Client: A loop methionine, the second of two in a row, stands out at this site on the PhnB-like domain-containing protein from Lactobacillaceae.

The target sequence is: MTAKLYPYITFINAKEAMAYYKEVFGATNISRLPVSEDQAEYYGMMPSNLEDTTYHGEFEVAGTKILCSDAFMAEPQPSSLISILLDFDSNDTDDTKIAEDLFNKVTESDTVRVILPYSPQANGDRMGQFVDHYGITWVIRVGERIE

The starting minibinder is: MSRRDRVLAYVDRLRRRFPHNPNILFQLKRYRKQFLEGMDEAGDDPDERAEVFAKAEKILRILEERYEELEARRRR

A model of the two together, with the target as the first chain:
Amino acid sequence: MTAKLYPYITFINAKEAMAYYKEVFGATNISRLPVSEDQAEYYGMMPSNLEDTTYHGEFEVAGTKILCSDAFMAEPQPSSLISILLDFDSNDTDDTKIAEDLFNKVTESDTVRVILPYSPQANGDRMGQFVDHYGITWVIRVGERIE
Amino acid sequence: MSRRDRVLAYVDRLRRRFPHNPNILFQLKRYRKQFLEGMDEAGDDPDERAEVFAKAEKILRILEERYEELEARRRR
Repeated sequence: MTAKLYPYITFINAKEAMAYYKEVFGATNISRLPVSEDQAEYYGMMPSNLEDTTYHGEFEVAGTKILCSDAFMAEPQPSSLISILLDFDSNDTDDTKIAEDLFNKVTESDTVRVILPYSPQANGDRMGQFVDHYGITWVIRVGERIE
Repeated sequence: MSRRDRVLAYVDRLRRRFPHNPNILFQLKRYRKQFLEGMDEAGDDPDERAEVFAKAEKILRILEERYEELEARRRR
């Protein structure tokens, strides 16, 4: 059995962030585990904030699982070095509609900065790129599956 | 000095002990805010106040031990 790779996002407040992804990205399968009293000792937290502090969060965007938590150790530093690429199959009409609808929904929300409008590319793919409210860079690609 | 003042002084002492470590400085900033909020929520209830103090003191000791160990490893 080999490792699985997930985007893991650290937020100042993951509870609020998951609500943003639900409202703006249409995220589904949202689940959140608050910090327990046992965990608070290692993260420097007071009991009055435990319920609002996220130890483990999960949500899905276009069927892909993303993990998250609150920032315990270091302040989050957004950057463009790593992007989340959602890859959709150009041969699947459901995929192509989902990709277009997602890009439009997110970019119409006034919460993102568009880098590349969703558009055809020279190689026949369609692509769009934006930075969301939390500084995460997203790439929406529709093309032949990457293998 | 009050127990509250001793907790805040402990935070300040750690801030001064590790003035160039952004991680503990971030954690101390969050912790100080959470401690003050916990004291406000406890109000005048002596049992709730005692609990907030005890947890704060324990957490600060854990942070101190963690970062003293990391500093010692960097010097090896």

Consultant: Every structure and outcome here is computed from a model of the interface, not measured. Each trial is compared with the incumbent, the best design so far.

Client: Is binding lower or higher after E37S, in the binder's second helix?

Consultant: Neither; it is predicted to be essentially the same, so the starting design stays. Binder Glu37 only grazes target Asn49, and serine only grazes target Ser48. Binder Glu41 loses its hydrogen bond to that serine on the target, at no evident cost.

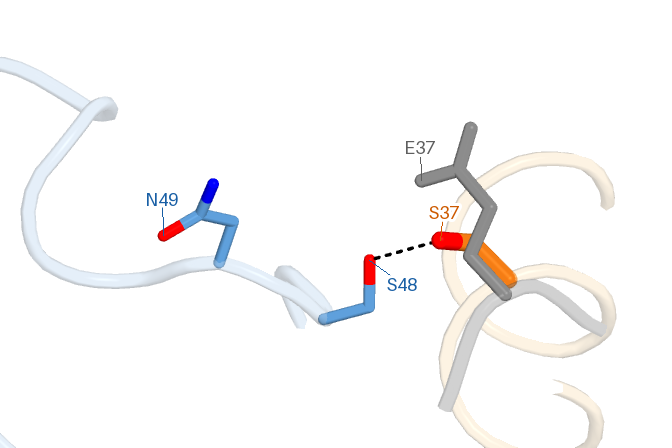
E37S beside target Ser48 and Asn49, with the old side chain gray, the new one orange and target residues blue. The close-ups each come from a single predicted structure, whose polar contacts are dashed; the text goes by what most predictions agree on, which may be fewer bonds.

Client: What's the verdict on N23D, early in the same helix?

Consultant: Favourable: predicted binding improves, making this the incumbent. Aspartate rests against target Ala74 just as asparagine does, so the local contact doesn't explain it. Farther off, binder Gln34 trades contact with target Met45 for a hydrogen bond to the Met46 backbone, and binder Ile59 and Leu63 reach target Met46 and Gly44, respectively. Binder Glu41 loses its bond to target Ser48.

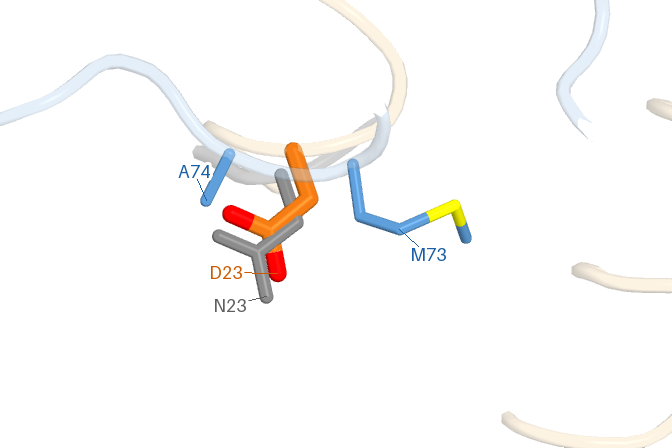
N23D with target Met73 and Ala74.

Client: Is F26V with Y31R, both in helix 2, a gain, a loss or neutral?

Consultant: A large predicted loss, with no reliable placement of the binder. In the incumbent, Phe26 nestles among target Ile12, Ala71, Met73, Ala74 and Glu75, while binder Tyr31 lies against target Met46. Shrinking one ring and replacing the other with a charge could each spoil packing, but this trial can't separate them.

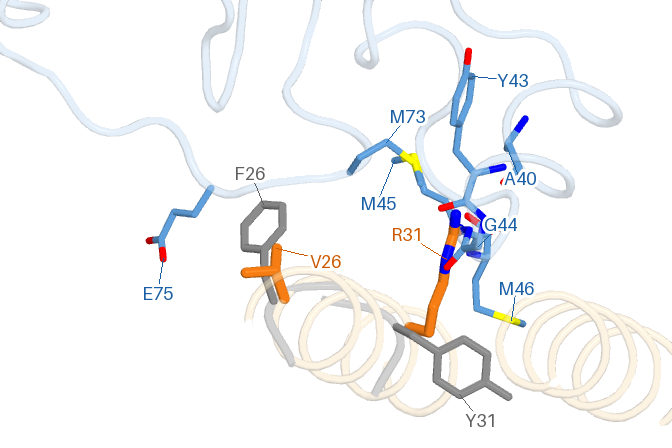
F26V and Y31R overlaid on the earlier pose, with target residues including Met46, Met73 and Glu75.

Client: Does binding go down or up after D23I with Q34W?

Consultant: Far down in the prediction, and the bound arrangement is uncertain. Binder Asp23 touches target Ala74, and binder Gln34, midway along helix 2, bonds to the backbone of target Met46. Bulky tryptophan may not fit where that slender amide does, though isoleucine could share the blame.

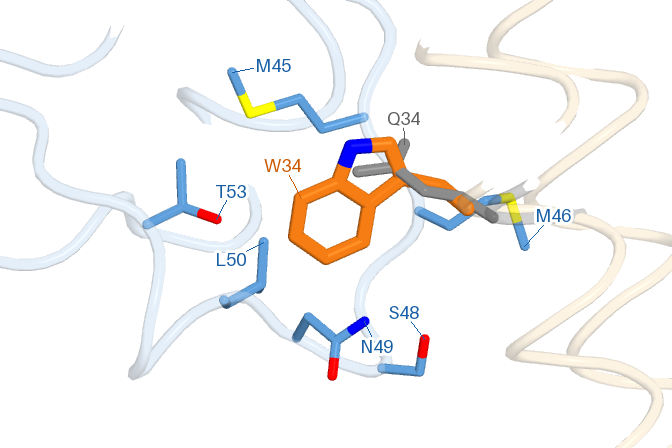
Q34W with target residues including Met45, Met46 and Ser48.

Client: How does R30F fare, also in helix 2?

Consultant: Very unfavourably, with much weaker predicted binding. Binder Arg30 lies along target Met45 and Phe72 and donates hydrogen bonds to the backbone of Ala71 and Phe72. A phenyl ring cannot supply those bonds, which may be why no convincing complex emerges.

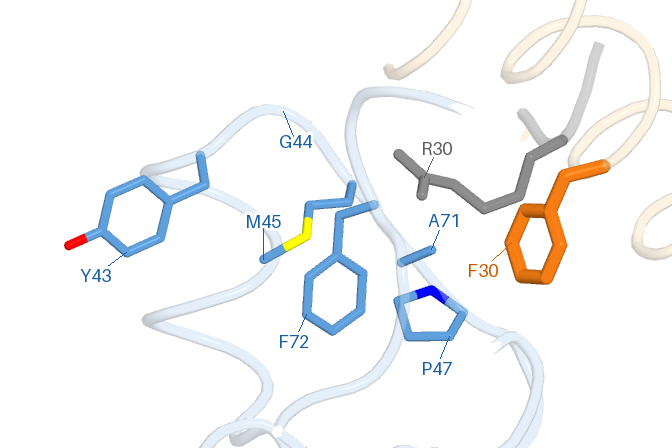
R30F with target residues including Met45, Ala71 and Phe72.

Client: Label F26M with K55E as gain, loss or neutral.

Consultant: Loss, predicted to be large, with no dependable pose. Methionine replaces the binder's well-surrounded Phe26 ring. In helix 3, binder Lys55 forms a salt bridge with target Glu37 and touches Pro47, so glutamate there would face a like charge. Either swap could be responsible.

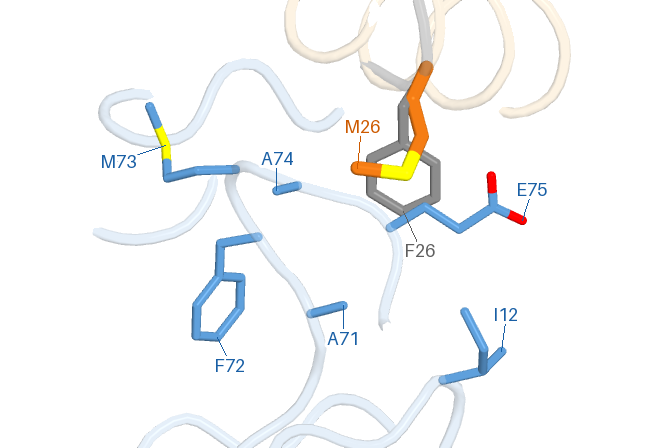
F26M overlaid on the earlier pose, with target Ile12 and Ala71 through Glu75.

Client: Is binding lower or higher with K55N alone?

Consultant: Much lower, as modelled, and the binder finds no clear position. Asparagine is neutral and shorter than lysine, so it gives up the salt bridge to target Glu37 and probably the reach to Pro47. Charge reversal apparently isn't needed to do harm here.

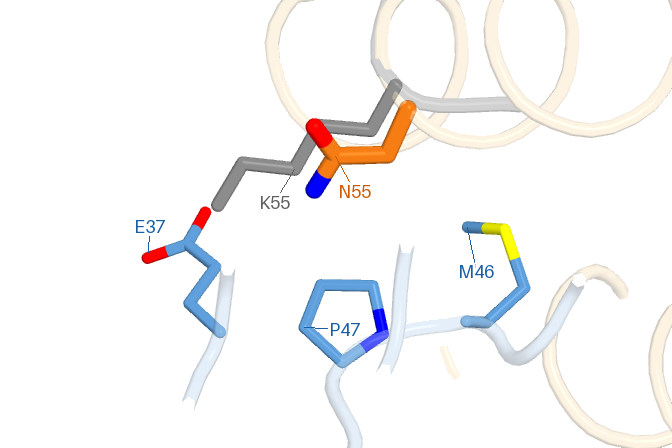
K55N overlaid on the earlier pose, with target Glu37, Met46 and Pro47.

Client: What's the verdict on R66Y, farther along helix 3?

Consultant: Unfavourable, with far weaker binding expected. Binder Arg66 bonds to the backbone of target Tyr42 and leans on Met73. A rigid tyrosine probably cannot put a donor where flexible arginine does, though the variant's pose is too uncertain to tell.

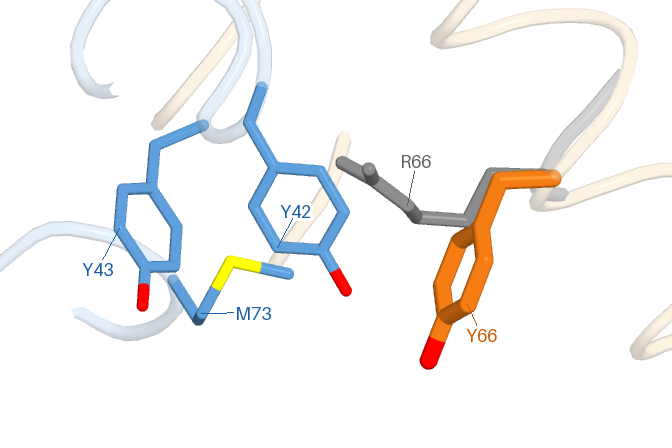
R66Y overlaid on the earlier pose, with target Tyr42, Tyr43 and Met73.

Client: And F26V by itself: gain, loss or neutral?

Consultant: A large computed loss, leaving no trustworthy pose. This isolates binder Phe26. Short, branched valine likely cannot span from target Ile12 to the loop around Met73 as the ring does, and it is also less comfortable in a helix.

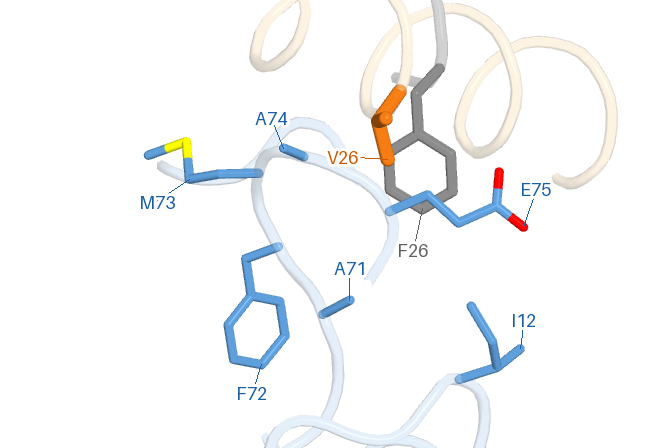
F26V with target Ile12 and Ala71 through Glu75.

Client: Is binding lower or higher after G38L, late in helix 2?

Consultant: Much higher by prediction, and this becomes the incumbent. Glycine makes no lasting target contact, whereas leucine settles against target Met46, Pro47 and Ser48. Binder Gln34 also regains target Met45. Leucine plausibly fills an empty space over this largely nonpolar stretch of loop, and may steady the helix too.

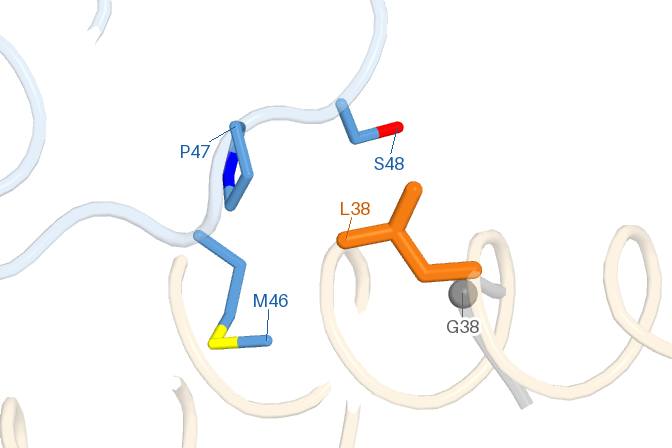
G38L with target Met46, Pro47 and Ser48.

Client: What's your verdict on Y31F with I62M?

Consultant: Favourable: modelled binding improves, and both swaps carry forward. Binder Phe31 keeps the contact with target Met46 while shedding a hydroxyl, which may suit that greasy neighbour. In helix 3, Ile62 presses on target Glu41, whereas methionine only brushes Glu41, Tyr42 and Gly44. Binder Lys55 gains a salt bridge to target Glu41 and contact with Met46. Neither swap can take sole credit.

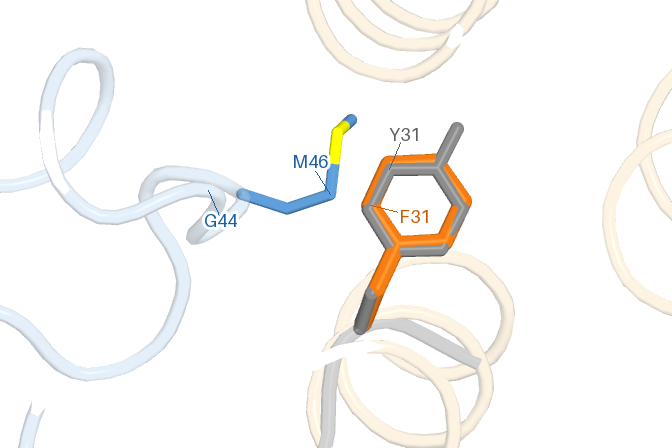
Y31F with target Gly44 and Met46.

Client: How would you label I59L, in helix 3?

Consultant: A predicted loss. Both side chains meet target Glu41, Gly44 and Met46, but binder Lys58 stops packing against target Glu41, and binder Leu63 leaves target Gly44. Moving the side chain's branch point may subtly shift how the helix sits.

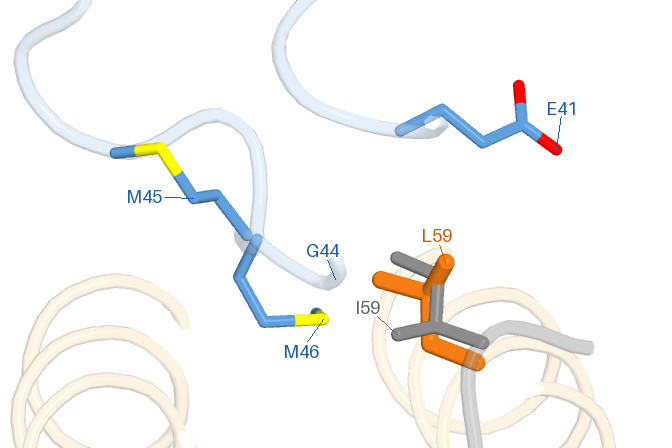
I59L with target Glu41, Gly44, Met45 and Met46.

Client: Does binding fall or rise after E37Y with K55F?

Consultant: It is predicted to fall. Binder Glu37, which now hydrogen-bonds to target Ser48, gives way to a tyrosine that simply rests there. Binder Phe55 keeps lysine's contact with target Met46 and Pro47, but meets target Glu37 and Glu41 without salt bridges. Binder Leu63 also loses target Gly44. Packing seems a poor substitute for these polar pairings, though each swap's share is unknown.

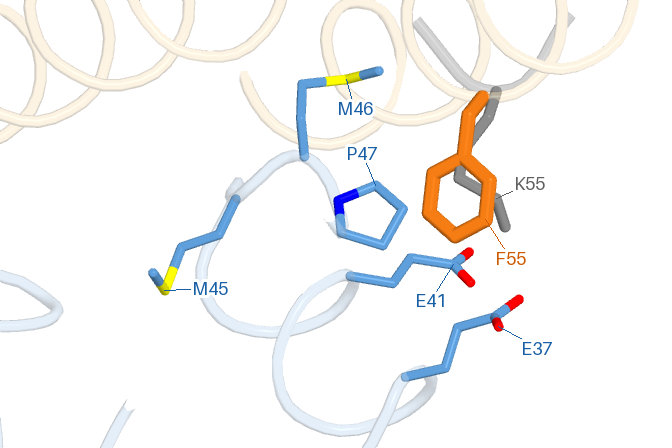
K55F with target residues including Glu37, Glu41, Met46 and Pro47.

Client: What's the verdict on R4K with D47A?

Consultant: Neutral. Predicted binding is about the same, and the incumbent stays. These binder positions, in helices 1 and 3, have no persistent contact with the target before or after.

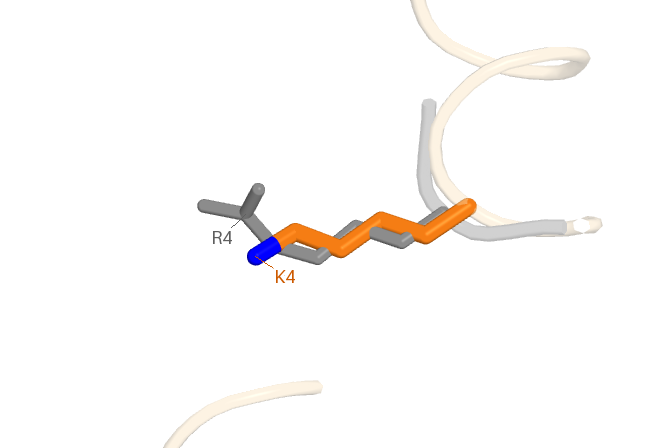
R4K, with no target residue near enough to draw.

Client: Is L38E a gain, a loss or neutral?

Consultant: A loss in the model. Glutamate still reaches target Met46 and Ser48 but gives up Pro47. Binder Gln34 and Glu37 lose their hold on target Ser48, and binder Lys55 loses its bridge to target Glu41. A carboxylate probably suits this patch less well than leucine's hydrocarbon.

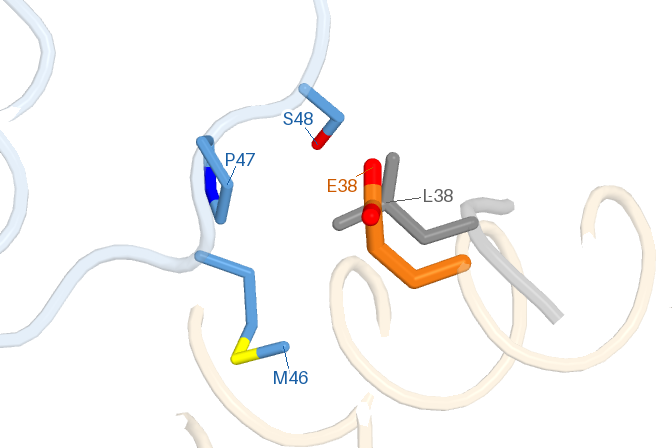
L38E with target Met46, Pro47 and Ser48.

Client: Is binding lower or higher with F26V on the present incumbent?

Consultant: Lower, though the predicted drop is smaller than before. Valine keeps target Met73 and Ala74 but loses Ile12, Ala71 and Glu75. Binder Pro22 and Asp23 make new contacts with the Met73–Ala74 stretch, while binder Gln27 loses its bond to the target Met73 backbone. The swaps adopted since may help hold the complex together without the ring.

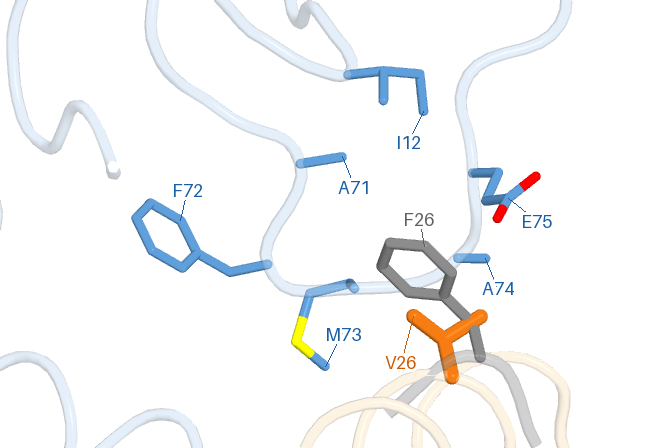
F26V amid target Ile12 and Ala71 through Glu75.

Client: What's the verdict on F53L, in helix 3?

Consultant: Neutral, with computed binding essentially unchanged, so it isn't kept. Neither side chain engages the target steadily.

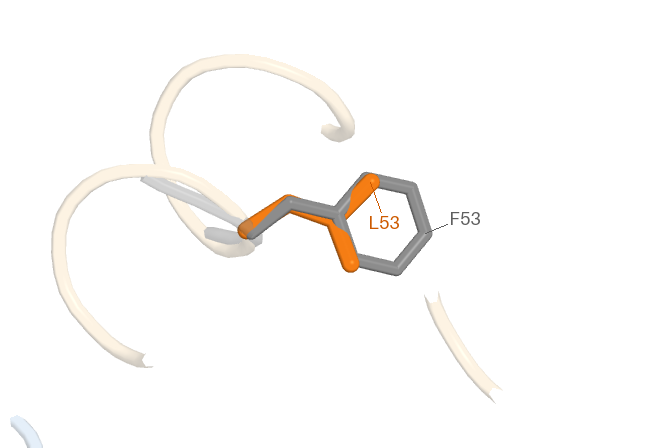
F53L, with no target residue close enough to show.

Client: Which design comes out best?

Consultant: The one carrying N23D, Y31F, G38L and I62M. It is predicted to bind far better than the start, with a confidently modelled interface.

Its sequence is: MSRRDRVLAYVDRLRRRFPHNPDILFQLKRFRKQFLELMDEAGDDPDERAEVFAKAEKILRMLEERYEELEARRRR

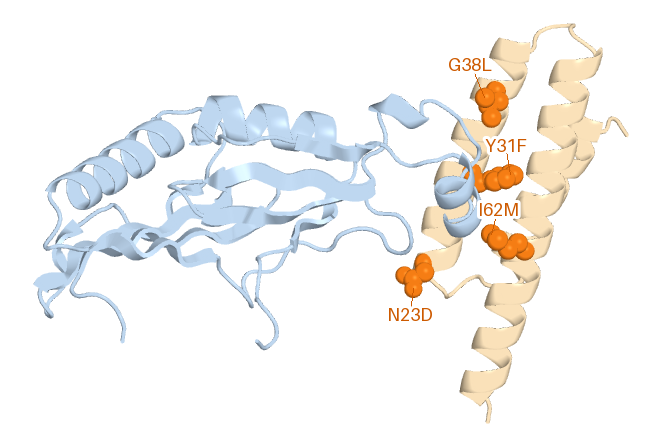
The final complex, with the target pale blue, the binder pale orange and the changed side chains as orange spheres.

Client: So what does this target want from a binder?

Consultant: The predictions favour a nonpolar cradle for target Met46, including binder Leu38, Ile59 and Phe31, with Gln34 bonding to the loop's backbone. They also favour an aromatic ring at binder position 26, between target Ile12 and the Met73 loop. Around that packing, they favour binder Arg30 and Arg66 as donors to the target backbone, and Lys55 opposite target Glu37 and Glu41. Binder Asp23 is preferred to asparagine for unclear reasons, and Phe31 and Met62 are supported only as a pair.

They argue against shrinking binder Phe26, replacing those arginines with aromatics, removing the positive charge at 55, putting an acid at 38, or even exchanging Ile59 for leucine. The swaps tried away from the interface offer no predicted benefit.